Side-chain swaps in a nanobody against an actinomycete transcriptional regulator

The target, a transcriptional regulator from Actinomycetes or possibly one domain of it, had this sequence: MTEQRIRFRDLKHYETVEDLDELTGPAHGTVTLPVSVFWSGVTRTFDLDNPSHRAQVYSSVLTNGYGPQMREFVNRDRFIEDWSRLRLDQRIVDLWTSRHPVLAGIEREW

The starting design was a nanobody of 113 residues: QVQLVESGGGLVQPGRSLRLSCAASGYNFEFYNSAWYRQAPGKQRELVASIYVVDMTDYADSVKGRFTISRDNGKNTVYLQMNSLKPEDTAVYYCNVDGGEYWGQGTQVTVSS

Here is the predicted structure of the unmutated complex.
């Protein structure tokens, strides 16, 4: 007998990149997130020069995206700059700090 | 296991108000984007209002100024305050999180003409 299990968020496979240097997204300006990454928004365009917008972009990309979106939308230096303040599920935090020593050394506010 | 429970729907006269609630277990609204959708008979499901991780909100044009989405992280609950209801707001309202995977049964809102 074959049982098909329903996937839940708790079974979601979060992803990171092999090296933070792969994060070559824009540091400034506006970006438009694809619906695969930003499902719940009426508008999907954000200004990376606005710290709240940038935090929303990075949290959405890490939560809902995979390698290609991370490489396209996340800027390494801005991401490291924001890391302590990003509101992320602990499973995401654990994954990224386990793979990237520079992040593990940053004390998180959340 | 993630569970979402919508409540607060009902039958109301035009111009009245309702407040919808979405309570979650197994899911922490604080770390994820959340939204309310609605679907009227014979129509596609449409996004009504969103609240983001960074506490920004966004609304469909048809409800701006009338509806307000909010979140209470202490109660792990998302709300939709619906004022000045119109017959066109008649629909089943669904709470949704994080890419659409988790939906409840919805709550019926009927605004009688």

Numbering is sequential along each chain, with no antibody scheme. All structures here were predicted, and every outcome was computed from them rather than measured.

The binder's CDR1 lay against target Arg87 to Asp89 and reached Gln56 and Ser60 on a helix. CDR2 met the same helix and, with nearby framework residues, the target loop around Trp39 and Ser40. CDR3 touched target Phe8 and Arg9. Each variant was compared with the reference, meaning the best design up to that point.

With Y32F+S50N in place, the binder was predicted to fall far short of the reference, and it had no reliable placement on the target. In CDR1, Tyr32 had hydrogen-bonded to target Tyr14, Asp89 and Arg91, using a hydroxyl that phenylalanine lacks. In CDR2, Ser50 had bonded to the backbone of target Ser40. Either swap could have been responsible.

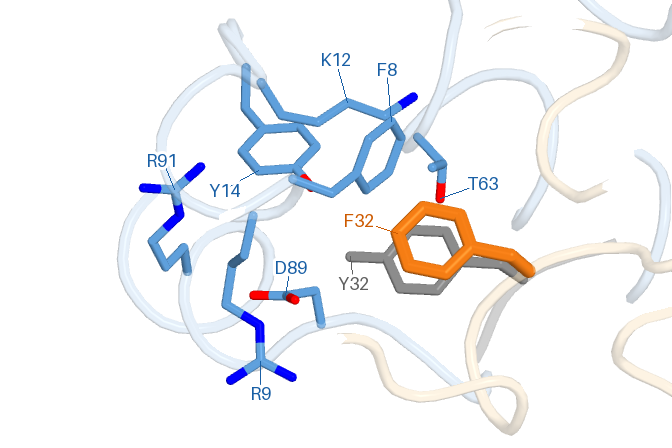
Y32F near target Tyr14, Asp89 and Arg91, with the old side chain gray, the new one orange and target residues blue. Each close-up shows one of several predicted models, with close polar atoms joined by dashes; only those that persist from model to model count as bonds in the text.

Following Y27R, the complex showed essentially unchanged predicted binding. This CDR1 position traded contact with target Arg9 for a salt bridge to target Asp89. Exposed salt bridges often add little because water competes for both charges, which may have applied here. Tyr27 stayed.

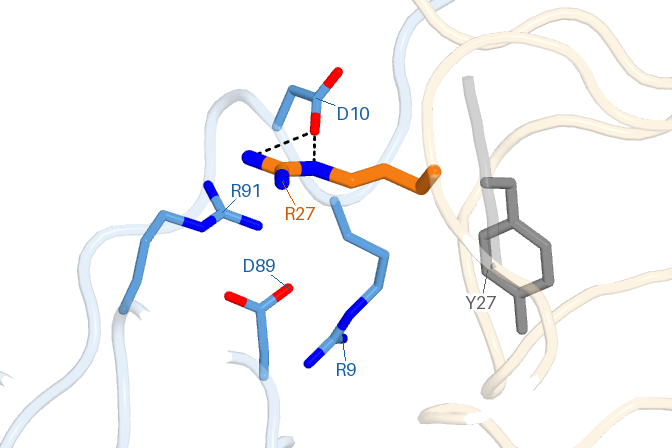
Y27R with target Arg9 and Asp89.

Given Y52N+Y102N, the binder became a much looser partner in the prediction, with no dependable bound arrangement. Tyr52 in CDR2 had rested against target Phe38, Gly41 and Gln56, while Tyr102 in CDR3 had touched target Phe8 and bonded to the Arg9 backbone. Two broad rings were lost together, so their effects could not be separated.

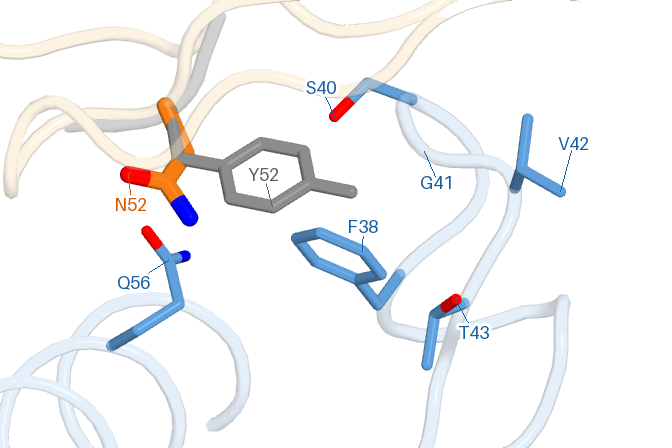
Y52N with target Phe38, Gly41 and Gln56.

Y102K rendered the binder more potent in predicted binding and became the reference. Lys102 gave up the tyrosine's contacts with target Phe8 and Arg9 and made no lasting ones of its own, so the contacts did not explain the gain. Since Tyr102 was dispensable, Tyr52 looked the likelier source of the previous loss.

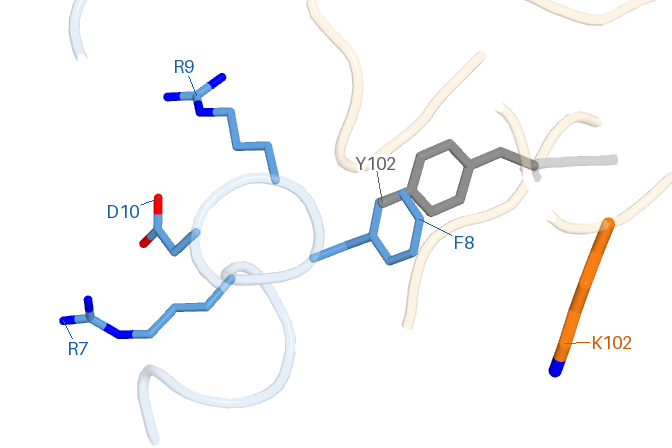
Y102K with target Phe8 and Arg9.

Introduced into this reference, D98F produced a large loss in computed binding. Asp98 in CDR3 had hydrogen-bonded to both the side chain and the backbone of target Ser40. Phenylalanine could do neither and leaned on target Trp39 instead, while binder Asn33 lost its bond to target Ser60. A bulky ring seemed to unsettle this region.

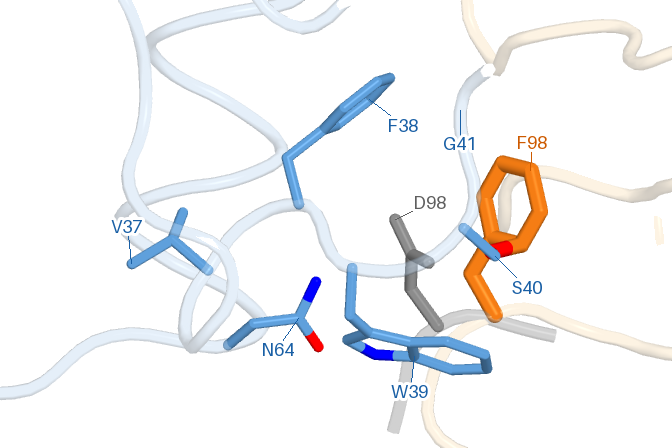
D98F with target Trp39 and Ser40.

As I read the prediction, S50T+D55E was a large loss for binding. Both CDR2 swaps looked conservative: Thr50 kept the bond to the target Ser40 backbone and added contact with Ser40 and Gly41, and Glu55 kept the salt bridge to target Arg87. However, binder Val53 lost its backbone bond to Arg87. The extra carbon at either position may have nudged the loop out of register.

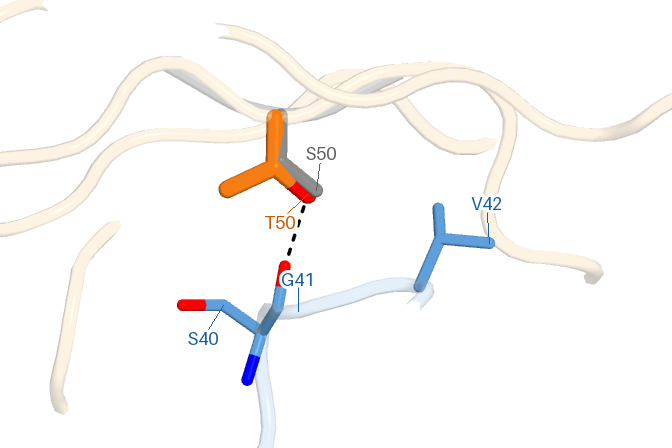
S50T with target Ser40 and Gly41.

With N33H+D55I in place, the binder was expected to do far worse than the reference, and its position on the target was uncertain. Asn33 in CDR1 had touched target Phe38 and bonded to Gln56 and Ser60. Histidine may have been too large there, and isoleucine could not replace Asp55's salt bridge to target Arg87.

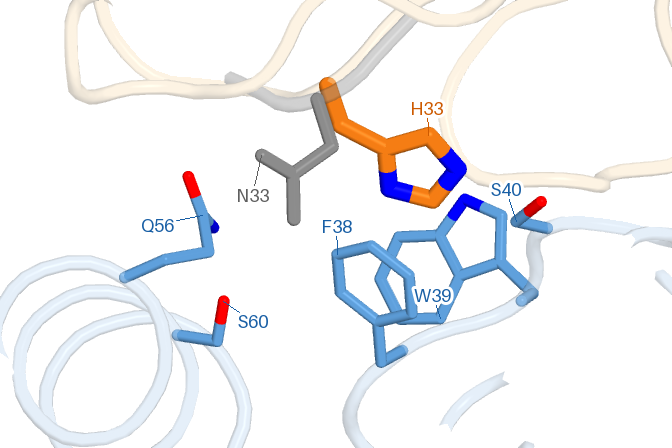
N33H with target Phe38, Gln56 and Ser60.

Following D58T, the complex showed impaired predicted binding. In the reference, Asp58 of CDR2 simply lay against target Val42. Threonine kept that contact and added a bond to the Val42 backbone, and binder Tyr52 reached target Phe46. These added contacts left the loss unexplained.

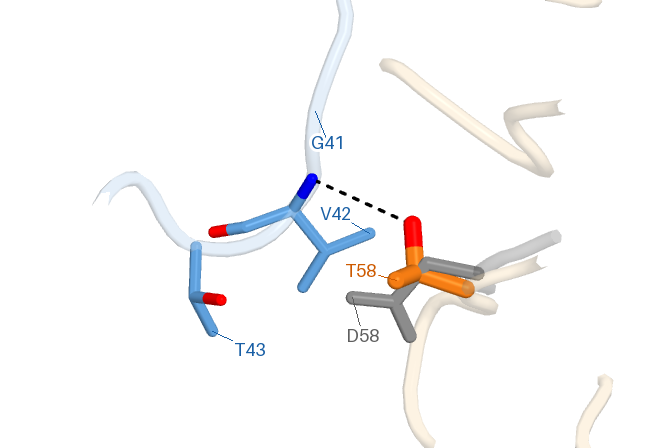
D58T with target Val42.

Carrying N33D+D58Y, the binder was modelled as a tighter partner and became the reference. Asp33 kept the bond to target Gln56 but exchanged Phe38 and Ser60 for contact with Trp39 and a hydrogen bond to Ser40. Tyr58 covered target Val42, plausibly a better match for that nonpolar side chain than a carboxylate.

The binder also shifted. Its Glu30, Ala35 and Ser50 gained contacts with target Trp110, Trp39 and Ser40 respectively, while its Leu47 left target Gly41 and Val42. The credit belonged to the pair, as neither swap was tried alone.

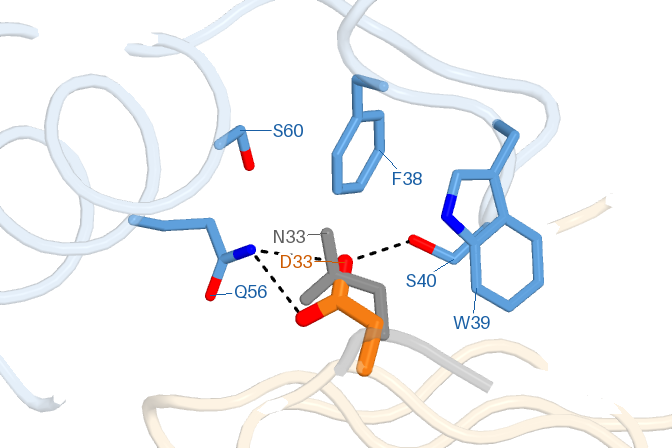
N33D with target Trp39, Ser40 and Gln56.

Y32R+D33L rendered the binder far less potent in the prediction, with no trustworthy docking. Tyr32 had been bonding to target Tyr14 and Asp89 and resting on Thr63, a fit that flexible arginine might not reproduce. Leucine could make neither of Asp33's side-chain hydrogen bonds.

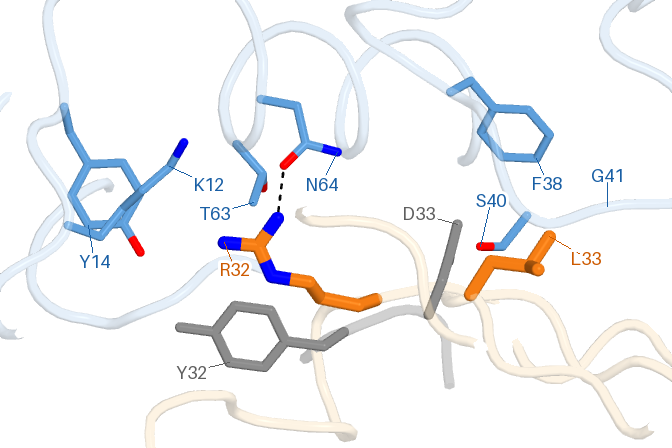
Y32R+D33L with target Tyr14, Ser40 and Thr63.

Introduced into the reference, A35G+V53I produced a large drop in predicted binding. Glycine removed the CDR1 methyl group that had touched target Trp39. In CDR2, Ile53 kept the backbone bonds to target Gln56 and Arg87 and also reached Ser59. Elsewhere, binder Tyr32 lost its close fit against target Asp89, and binder Asp98 gained a salt bridge to target Lys12. A gap beside Trp39 or crowding at position 53 could have explained the drop.

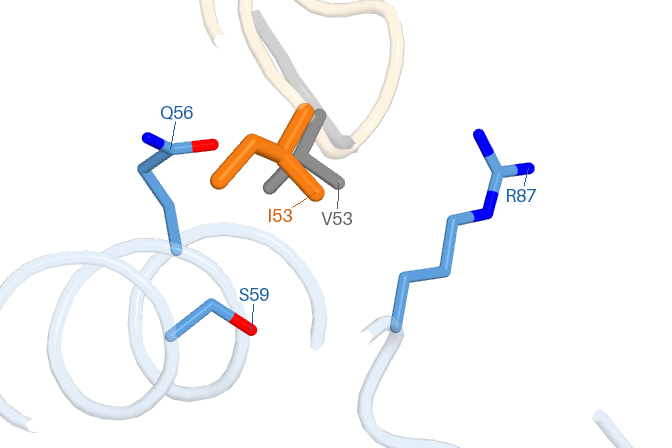
V53I with target Gln56, Ser59 and Arg87.

To my eye, V54R was a heavy predicted loss, and the variant found no convincing position on the target. Val54 in CDR2 had nestled against target Ala55 and Gln56, with a backbone bond to the latter. A long, charged side chain probably could not sit so close to the helix.

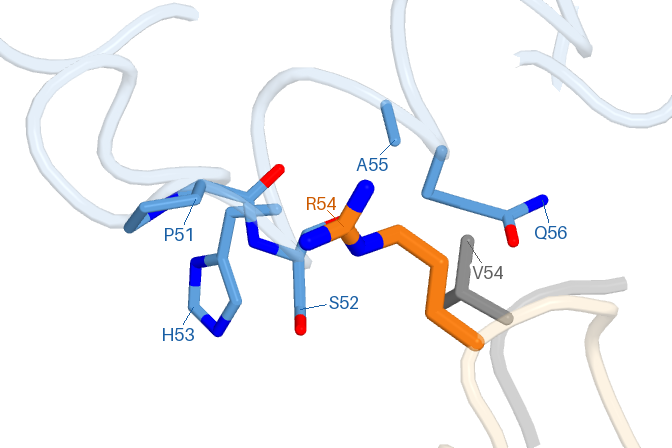
V54R, laid onto the earlier design's pose, with target Ala55 and Gln56.

With D98H in place, the binder was computed to trail the reference badly. By now Asp98 only grazed target Trp39. Histidine bonded to target Asn64, but the binder moved and its Glu30 lost target Trp110. As with phenylalanine, a ring here seemed to disturb contacts elsewhere.

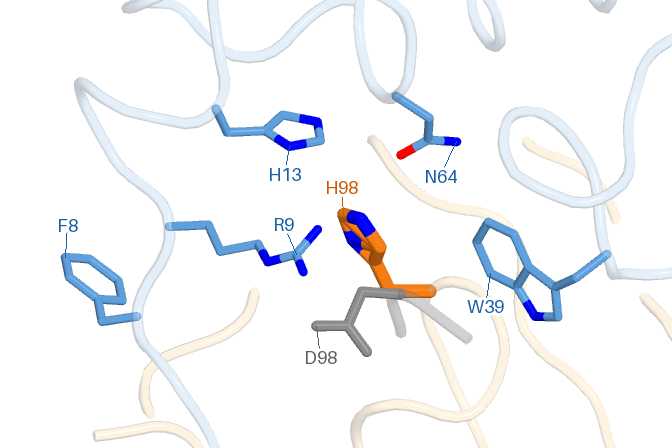
D98H with target Trp39 and Asn64.

Following S34K+Y58I, predicted binding was severely impaired, and no clear binding mode emerged. Ser34 in CDR1 had only brushed target Trp39, while Tyr58 had covered target Val42. Lysine brought length and charge, and isoleucine offered less surface than the ring, so either might have mattered.

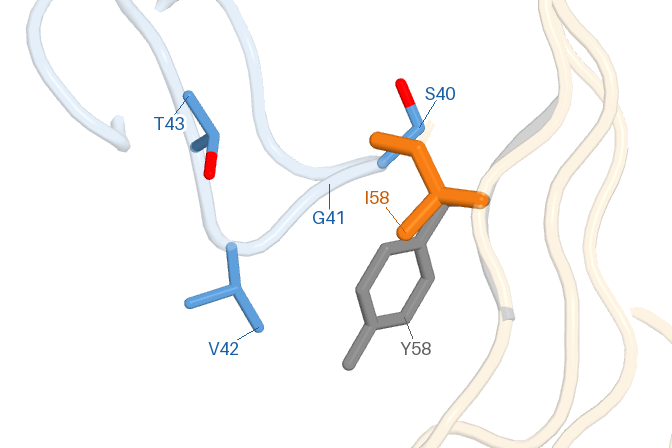
Y58I, laid onto the earlier design's pose, with target Val42 and Thr43.

Given D33Y+Y58R, the binder was predicted to be a far looser partner, again without a credible placement. A large ring replaced the short Asp33 between target Ser40 and Gln56, and a positive charge replaced the ring on target Val42. Both were plausible mismatches.

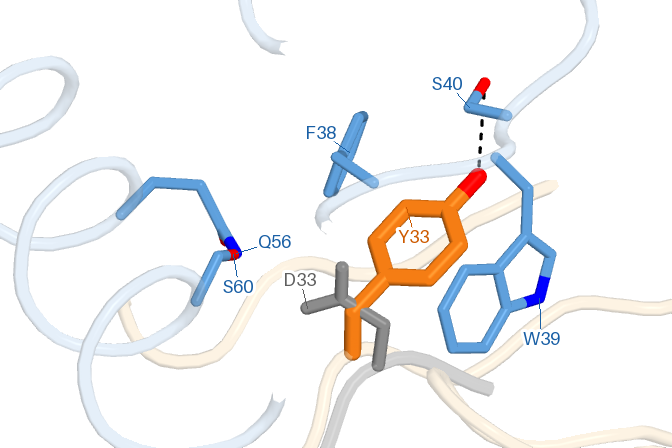
D33Y with target Trp39, Ser40 and Gln56.

S34K alone rendered the binder much less potent in predicted binding. Like serine, lysine made only glancing contact with target Trp39. Binder Tyr27 gained contact with target Arg9, while binder Glu30 lost target Trp110. This position probably points into the nanobody's core, so lysine may have distorted CDR1. It could also have accounted for the loss with S34K+Y58I, leaving isoleucine's own effect unknown.

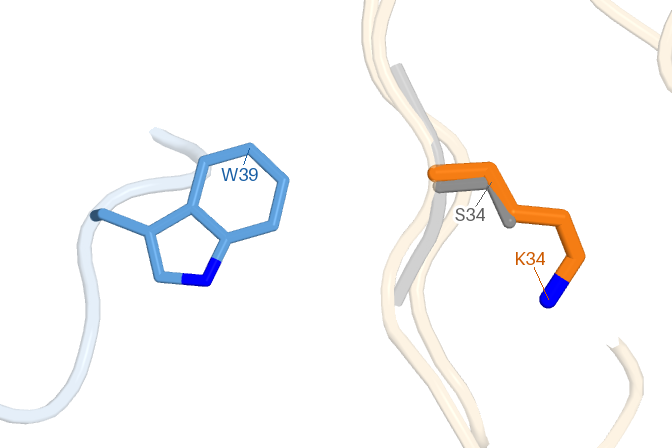
S34K with target Trp39.

The best design overall carried N33D+D58Y+Y102K. It had a confidently modelled interface and was predicted to bind far better than the start.

Its sequence was: QVQLVESGGGLVQPGRSLRLSCAASGYNFEFYDSAWYRQAPGKQRELVASIYVVDMTYYADSVKGRFTISRDNGKNTVYLQMNSLKPEDTAVYYCNVDGGEKWGQGTQVTVSS

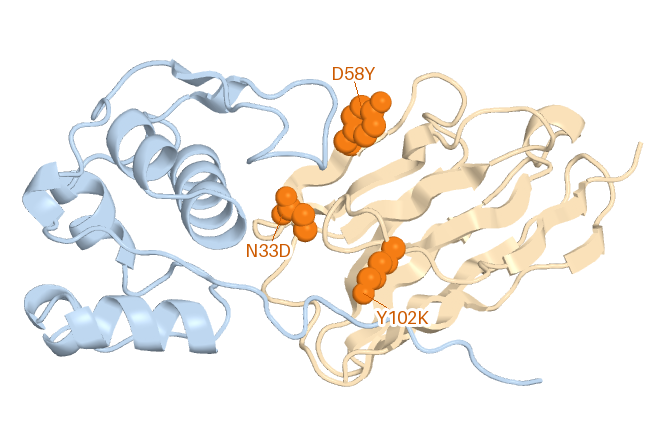
The whole final complex, with the target pale blue, the binder pale orange and side chains that differ from the start as orange spheres.

The predictions favored an interface carried mainly by CDR1 and CDR2. In CDR1, that meant Phe31 against target Arg87 to Asp89, Tyr32 bonding to target Tyr14 and Asp89, a short polar residue at 33 between target Ser40 and Gln56, and Ala35 against target Trp39. In CDR2, it meant a small Ser50 at target Ser40, rings at 52 and 58 against target Phe38 and Val42, compact valines at 53 and 54 along the helix, and Asp55 paired with target Arg87. Much of this rested on paired swaps or, for Phe31, on contacts alone.

Single swaps gave the firmest guidance. The predictions favored lysine over tyrosine at binder position 102, tolerated arginine at 27, and argued against lysine at 34, arginine at 54, threonine at 58 and rings at 98. They favored preserving the overall fit, since a new hydrogen bond or salt bridge was repeatedly not enough to improve predicted binding.